The target is arabinose 5-phosphate isomerase KpsF from Corallococcus.

Target sequence: MRISELMQRDVKTIDADECLRSAAERLDTASLGALPVTEHGRVVGLLTDSELFLCSTVHGHDPDVTTVREAMTAPLVTCPEDAPLEAGERLMEQHHLNRLVVVDADHHAVGLLRLDDVASESLTLLRPGEPLEDLSLYS

Starting minibinder sequence: MKYHKFQLFIFKIVFKRYGGKGVSPEFEKEFEKEFEKKVEEVVKKNPPDSEEYKEDLREAMKEMFKILIRYIRKQASQ

In silico complex, binder last:
Amino acid sequence: MRISELMQRDVKTIDADECLRSAAERLDTASLGALPVTEHGRVVGLLTDSELFLCSTVHGHDPDVTTVREAMTAPLVTCPEDAPLEAGERLMEQHHLNRLVVVDADHHAVGLLRLDDVASESLTLLRPGEPLEDLSLYS
Amino acid sequence: MKYHKFQLFIFKIVFKRYGGKGVSPEFEKEFEKEFEKKVEEVVKKNPPDSEEYKEDLREAMKEMFKILIRYIRKQASQ
Repeated sequence: MRISELMQRDVKTIDADECLRSAAERLDTASLGALPVTEHGRVVGLLTDSELFLCSTVHGHDPDVTTVREAMTAPLVTCPEDAPLEAGERLMEQHHLNRLVVVDADHHAVGLLRLDDVASESLTLLRPGEPLEDLSLYS
Repeated sequence: MKYHKFQLFIFKIVFKRYGGKGVSPEFEKEFEKEFEKKVEEVVKKNPPDSEEYKEDLREAMKEMFKILIRYIRKQASQ
């Protein structure tokens, strides 16, 4: 089974030079709860509510002048869409990730592989880890 | 938008992510009420734009985030 067969395709992106306020507004409408960050269409990072919280809440940066590049998680672990599903599972385990940005040959975001989607495909596996612990590390 | 209103917007994004299973409407309402109370306490203590005001507001927002995380963890463990 390939990653492209399970990945979520409704992925919105945001340019690294946009401000945090614009990013928060787009994230609010993103069904997948994450925005791959791009430069000239290529994925360079990831922005979620965790990155917004850390940059704006913890460090107090102004959301109208602070860029996504300043707040994003980088460098980003990504996976090719034509890779075996097991490769994506291994990457998420190794890096303690609940989701993985999926890219094409040009490094454009084409999807998001979520740990919950993999768990549903394998009913005998219980999902390890809790994303809530990652949020507490940012307090 | 003022800094604290942006922070409330971030909290509402978190509510949307967890709200289907973890965050009750009652908790959300009480959380927003406590959020406004903490902001009012900070505003009363220090002039806007002072370093003391900014630091107190940041600490209040961290406290609010910890309250939210504890609640979400408690719901997940049930």

All structures and binding changes described here are computed, and none has been measured at the bench.

## Mutant 1: K62→R and A76→I

With K62→R and A76→I, both in the binder's third helix, computed binding stays about level. Neither the starting design nor the mutant settles into a reliable pose, so there are no contacts to compare. The starting design remains the incumbent, the design each new mutant is built on and judged against.

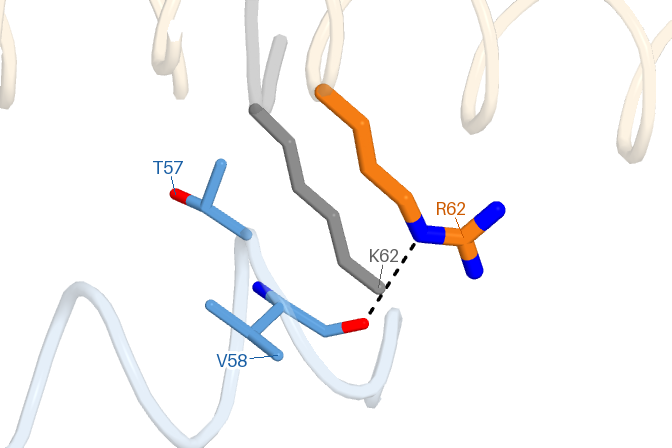
K62→R near target T57 and V58, with the old side chain gray, the new one orange and target residues blue. Only one of the repeated predictions is pictured each time, with dashes for its possible hydrogen bonds; the text counts only contacts that most of the models share.

## Mutant 2: Y18→R and F65→Y

Y18→R in helix 1 and F65→Y in helix 3 are together favored by the calculation, and a credible pose emerges. R18 forms a salt bridge with target D49 and a hydrogen bond to S50, though it lies near the target's positive R99. Y65 rests against target F53. Either swap could be anchoring the binder, and both enter the new incumbent.

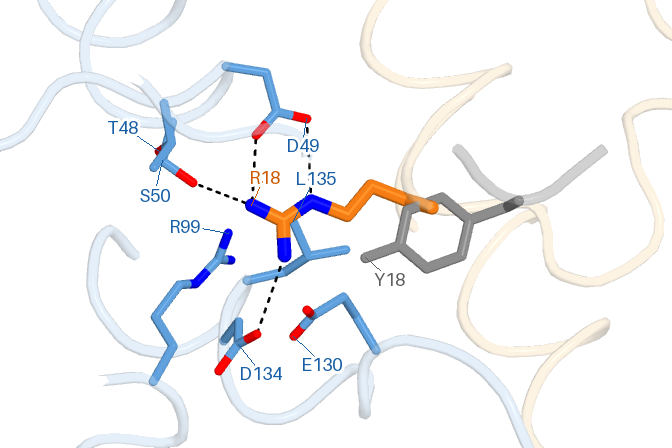
Y18→R among target residues including D49, S50 and R99.

## Mutant 3: V14→L and G19→A

After V14→L and G19→A in helix 1, computed binding goes up. V14 lay against target D49, and the longer leucine reaches F53 as well. Position 19 has no lasting target contact either way, but alanine may steady the helix. Both swaps carry forward, although binder I13 lets go of target L27 and binder K62 of target V58.

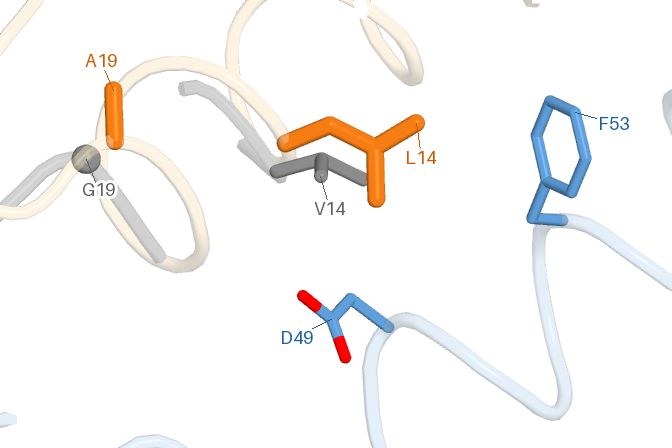
V14→L and G19→A, with target D49 and F53.

## Mutant 4: I13→Y and K16→E

The helix 1 pair I13→Y and K16→E is strongly disfavored by the calculation, which no longer finds a reliable pose. I13 sat against target A24 and D28, while K16 bound both the charge and the backbone of D28. Glutamate would be expected to repel that aspartate, and tyrosine may be too bulky. The incumbent stands.

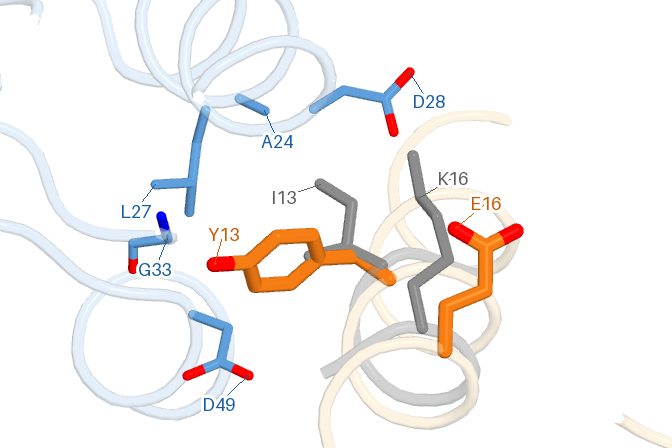
I13→Y and K16→E laid onto the earlier pose, near target A24, L27 and D28.

## Mutant 5: K62→I

On its own, K62→I in helix 3 raises computed binding. The lysine had no lasting contact, and isoleucine only grazes target S139, which explains little. Nearby, however, binder Y65 gains a hydrogen bond to the backbone of target E133, so the swap may act by changing how the helix sits. This mutant becomes the incumbent.

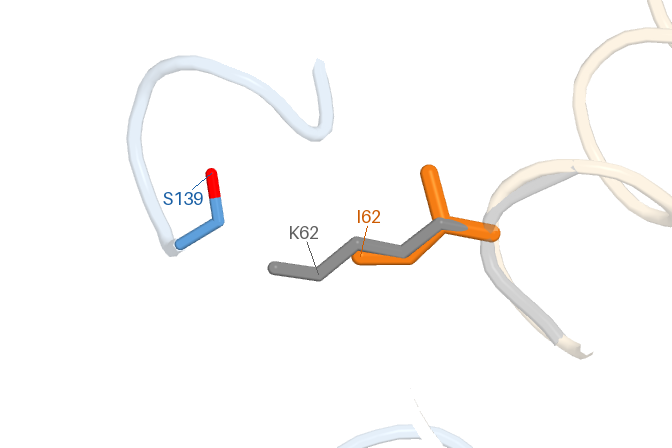
K62→I near target S139, with the old binder laid onto the new pose.

## Mutant 6: K16→Y, R17→H and Y65→F

Computed binding for K16→Y, R17→H and Y65→F goes down. Y16 gives up the lysine's hold on target D28. H17 touches target L27 and G33 but lacks the arginine's hydrogen bonds to the backbone of L27 and A30. F65 keeps target F53 but loses L132, L135 and the tyrosine's backbone hydrogen bonds. Each swap removes polar contacts, so none can be singled out, and none is kept.

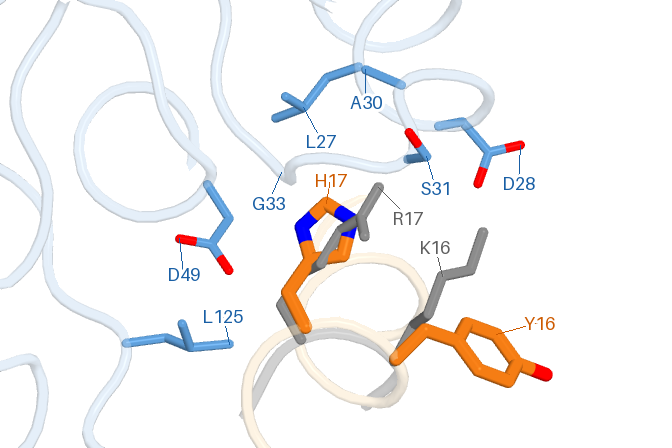
K16→Y and R17→H near target L27, D28, A30 and G33.

## Mutant 7: F11→M and I69→T

F11→M in helix 1 with I69→T in helix 3 is disfavored by the calculation. F11 lay against the ring of target F53, which methionine only brushes. At position 69, contact moves from target E133 to L132, and binder Q7 loses a hydrogen bond to the backbone of target T57. Thinner nonpolar packing is a plausible cause. The incumbent is unchanged.

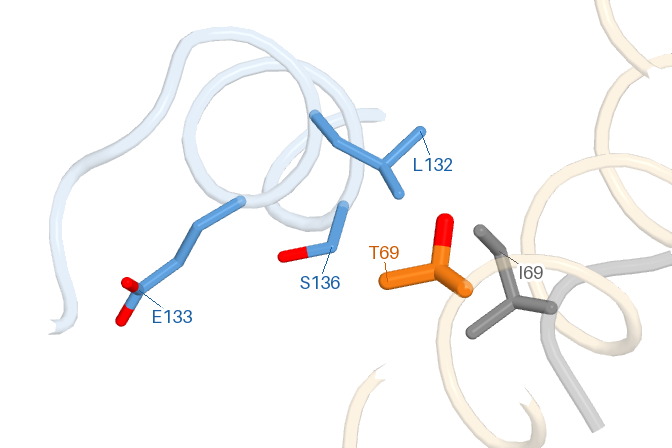
I69→T beside target L132, E133 and S136.

## Mutant 8: I13→R and L14→A

Combining I13→R and L14→A in helix 1 sends computed binding sharply down, leaving no dependable pose. Alanine is probably too short to cover target D49 and F53 as L14 did. Arginine might pair with target D28, but it also brings a charge to where I13 met the nonpolar A24. Both swaps are dropped.

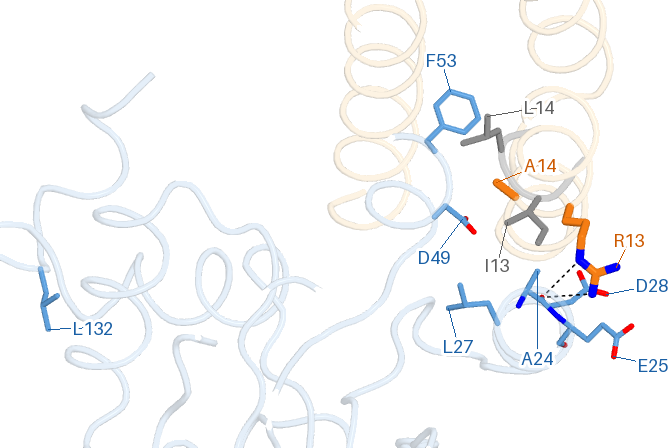
I13→R and L14→A, with target A24, D28, D49 and F53.

## Mutant 9: R18→I and R58→N

With R18→I in helix 1 and R58→N in helix 3, computed binding falls steeply. Isoleucine cannot reproduce the arginine's salt bridge to target D49 or its hydrogen bond to S50, and it only skims L132. Binder position 58 trades target V58 for T57. The pose shifts, and binder R17 picks up a salt bridge to D49, apparently without making up the loss. The incumbent stays.

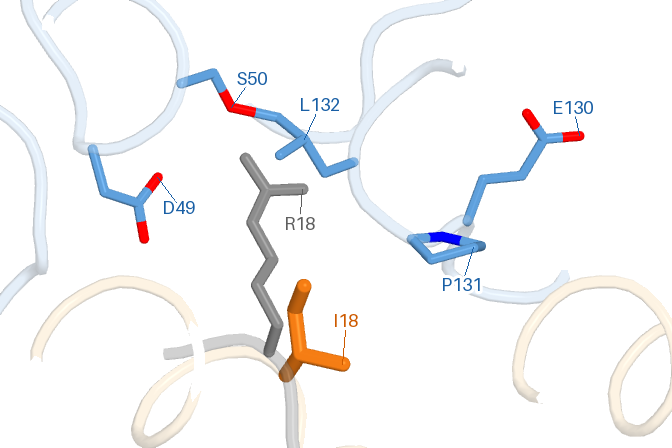
R18→I near target D49, S50 and L132.

## Mutant 10: F6→L and Y65→F

F6→L in helix 1 plus Y65→F in helix 3 is heavily disfavored, and the calculated pose becomes unreliable. F6 covered target R21, A24 and P63. Y65 lay against target F53, L132 and L135 and hydrogen-bonded to the backbone of L132 and E133. Losing a ring at one site and a hydroxyl at the other may loosen both helices at once. Neither swap is retained.

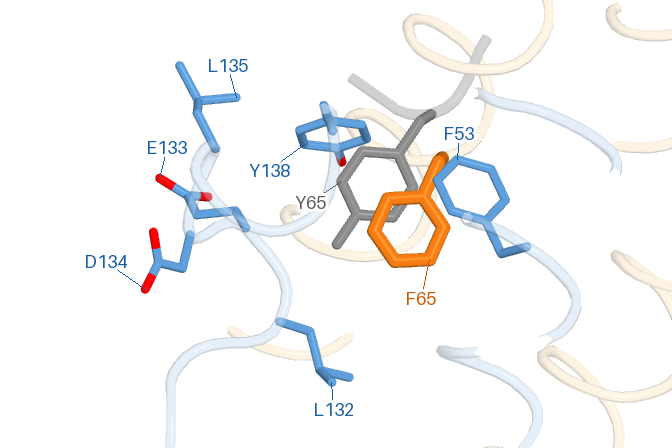
Y65→F among target F53, L132, E133 and L135.

## Mutant 11: F11→L and Y65→N

For F11→L and Y65→N, computed binding goes far down and the binder cannot be placed reliably. Both original rings pressed on target F53, so this pair removes aromatic partners from helices 1 and 3 together. Asparagine can form hydrogen bonds but lacks tyrosine's reach and broad surface. The incumbent holds.

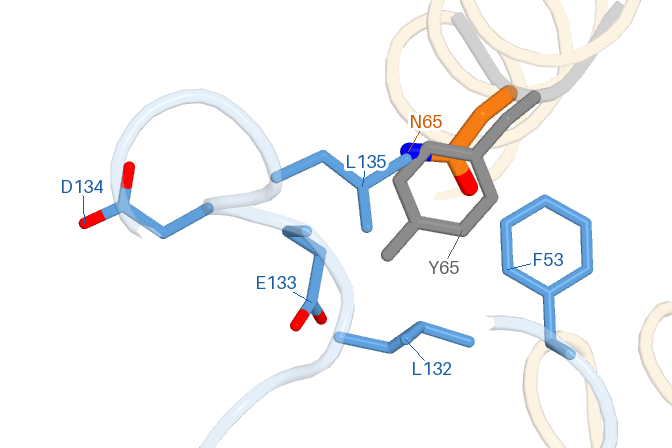
Y65→N laid onto the earlier pose, near target F53, L132 and E133.

## Mutant 12: K12→R, K21→Y and M61→L

K12→R and K21→Y in helix 1, with M61→L in helix 3, are favored by the calculation. Neither lysine had a lasting contact, whereas R12 forms a salt bridge with target D28 and Y21 lies against target P128 and G129. L61 touches target T57, as methionine did. Binder K2 also gains a salt bridge to target D64, while Q7 and R17 lose hydrogen bonds to the target backbone. The wider footprint may explain the gain, and all three swaps join the incumbent.

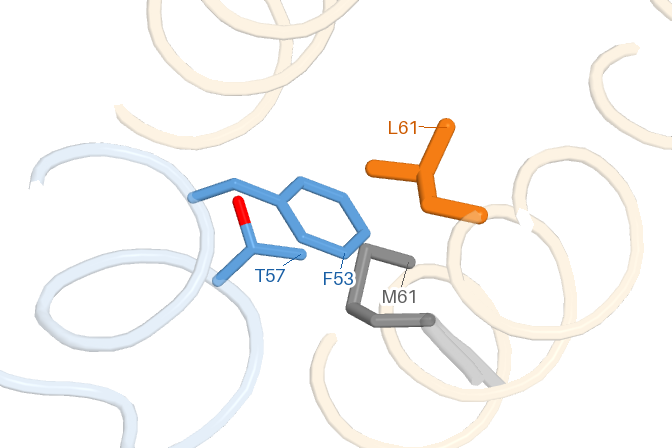
M61→L beside target F53 and T57.

## Mutant 13: F6→L

Taken alone, F6→L lowers computed binding. Leucine still meets target R21 and P63 but no longer reaches A24. Farther along helix 1, Q7 stops packing against target T57 and I10 against target F53. The larger ring appears to help seat this end of the helix, and the incumbent keeps it.

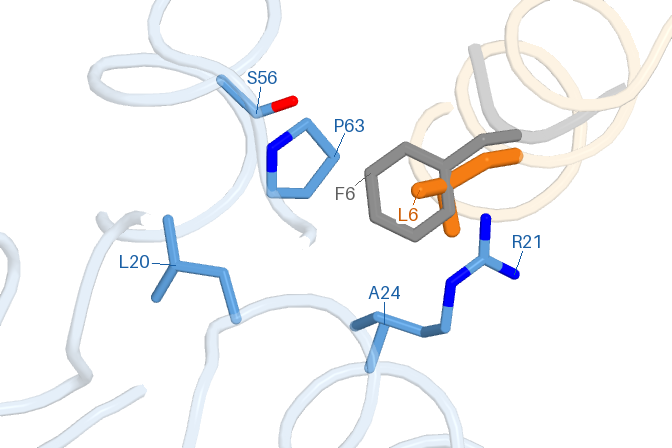
F6→L near target R21, A24 and P63.

## Mutant 14: F6→L and V42→I

When F6→L is paired with V42→I in helix 2, computed binding goes down. L6 again misses target A24, and binder K2 loses its contacts with target R21 and D64. Position 42 makes no sustained target contact with either side chain, so the drop probably comes from F6→L. Both swaps are discarded.

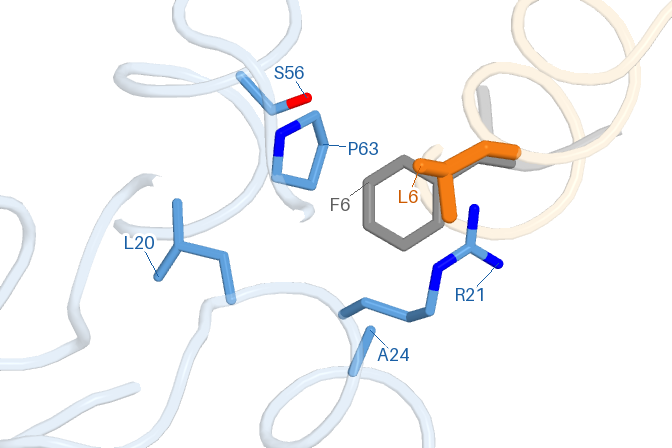
F6→L, with target L20, R21, A24, S56 and P63.

## Mutant 15: K16→R

K16→R leaves computed binding essentially unchanged. Arginine preserves the salt bridge to target D28 but not the hydrogen bond to its backbone. Binder R17 gains a salt bridge to target D49, while Y21 slips off target P128. These changes may roughly cancel, and the incumbent stays as it is.

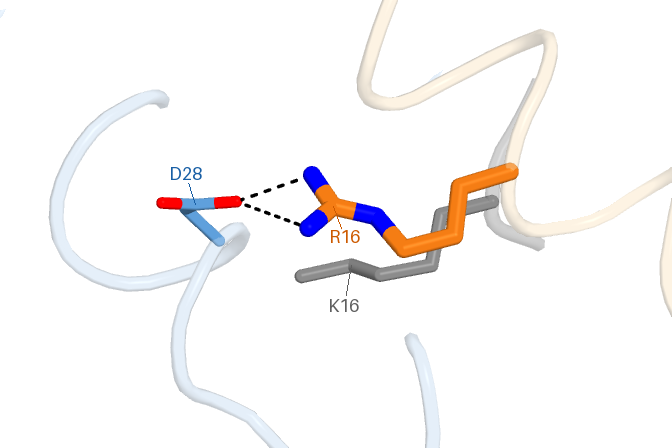
K16→R beside target D28.

## Mutant 16: I13→L and K16→R

With I13→L and K16→R together, computed binding goes up. L13 keeps target A24 and D28 while releasing L27, and R16 now holds both the side chain and the backbone of D28. Binder R17 gains salt bridges to target D49 and E130 and a hydrogen bond to S50. Since K16→R alone was neutral, leucine makes the difference in this background, perhaps by letting the helix settle so that the arginines engage. This is the new incumbent.

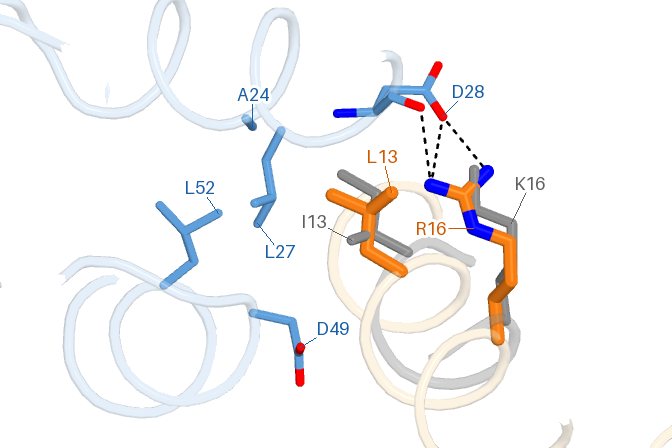
I13→L and K16→R near target A24, L27, D28 and D49.

## Mutant 17: L14→H and R18→K

L14→H with R18→K is strongly disfavored by the calculation. H14 still touches target F53 and even hydrogen-bonds to D49, while K18 keeps target D49 and S50 but loses the arginine's salt bridge to E133. Binder R17 loses its bonds to D49 and S50, and R16 its bond to the D28 backbone. The new hydrogen bond seems poor compensation for a disturbed polar network, and the incumbent remains.

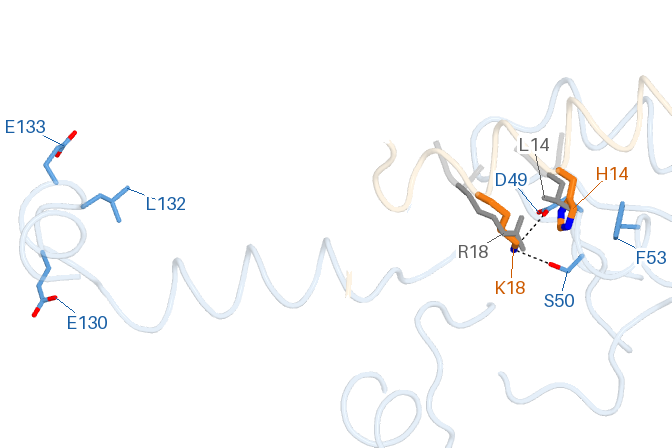
L14→H and R18→K, with target D49, S50, F53 and E133.

## Mutant 18: Q7→R, R18→Y and I62→V

Under Q7→R, R18→Y and I62→V, computed binding drops sharply and no trustworthy pose remains. Q7 hydrogen-bonded to target S56 and T57, R18 bridged target D49 and E133, and I62 lay against target V58. Losing the charge at 18 is a likely contributor, though the other swaps cannot be cleared. None is carried forward.

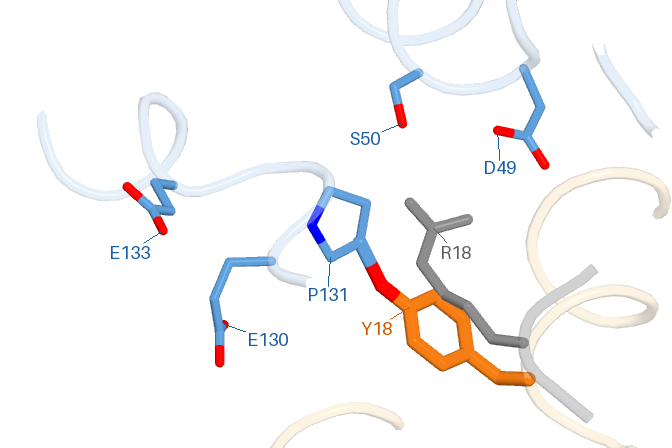
R18→Y near target D49, S50 and E133.

## What the target asks of a binder

The best design overall is mutant 16, whose predicted binding is far better than the starting design's and whose modelled interface is confident.

Final sequence: MKYHKFQLFIFRLLFRRRAGYGVSPEFEKEFEKEFEKKVEEVVKKNPPDSEEYKEDLREALIEMYKILIRYIRKQASQ

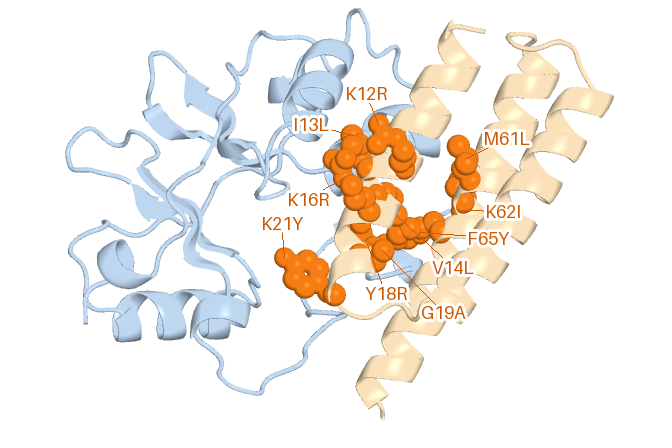
The final complex, with the target pale blue, the binder pale orange and side chains that differ from the start as orange spheres.

The predictions favor a binder that covers target F53 with sizable side chains: I10, F11 and L14 from helix 1, and Y65 from helix 3. Tyrosine suits position 65 because it combines a ring with hydrogen bonding toward target L132 and E133. Around target A24, the preference is for phenylalanine at binder position 6 and a medium aliphatic residue at 13, with F9 alongside. Near target T57 and V58, binder Q7 supplies hydrogen bonds while L61 and I62 supply nonpolar contact.

At the target's acidic residues, the predictions favor positive charge: lysine or arginine at binder position 16 for D28, and arginines at 17 and 18 for D49, S50, E130 and E133. The added R12 and Y21 have no lasting contacts in the final model and seem less central.

The calculation disfavors designs that shrink the ring at 6, remove the ring at 11, strip the hydroxyl from 65, put bulky or charged residues at 13, make 14 small or polar, remove the positive charge at 16 or replace R18. Only the warning about position 6 rests on a swap tested alone; the rest are inferred from combinations.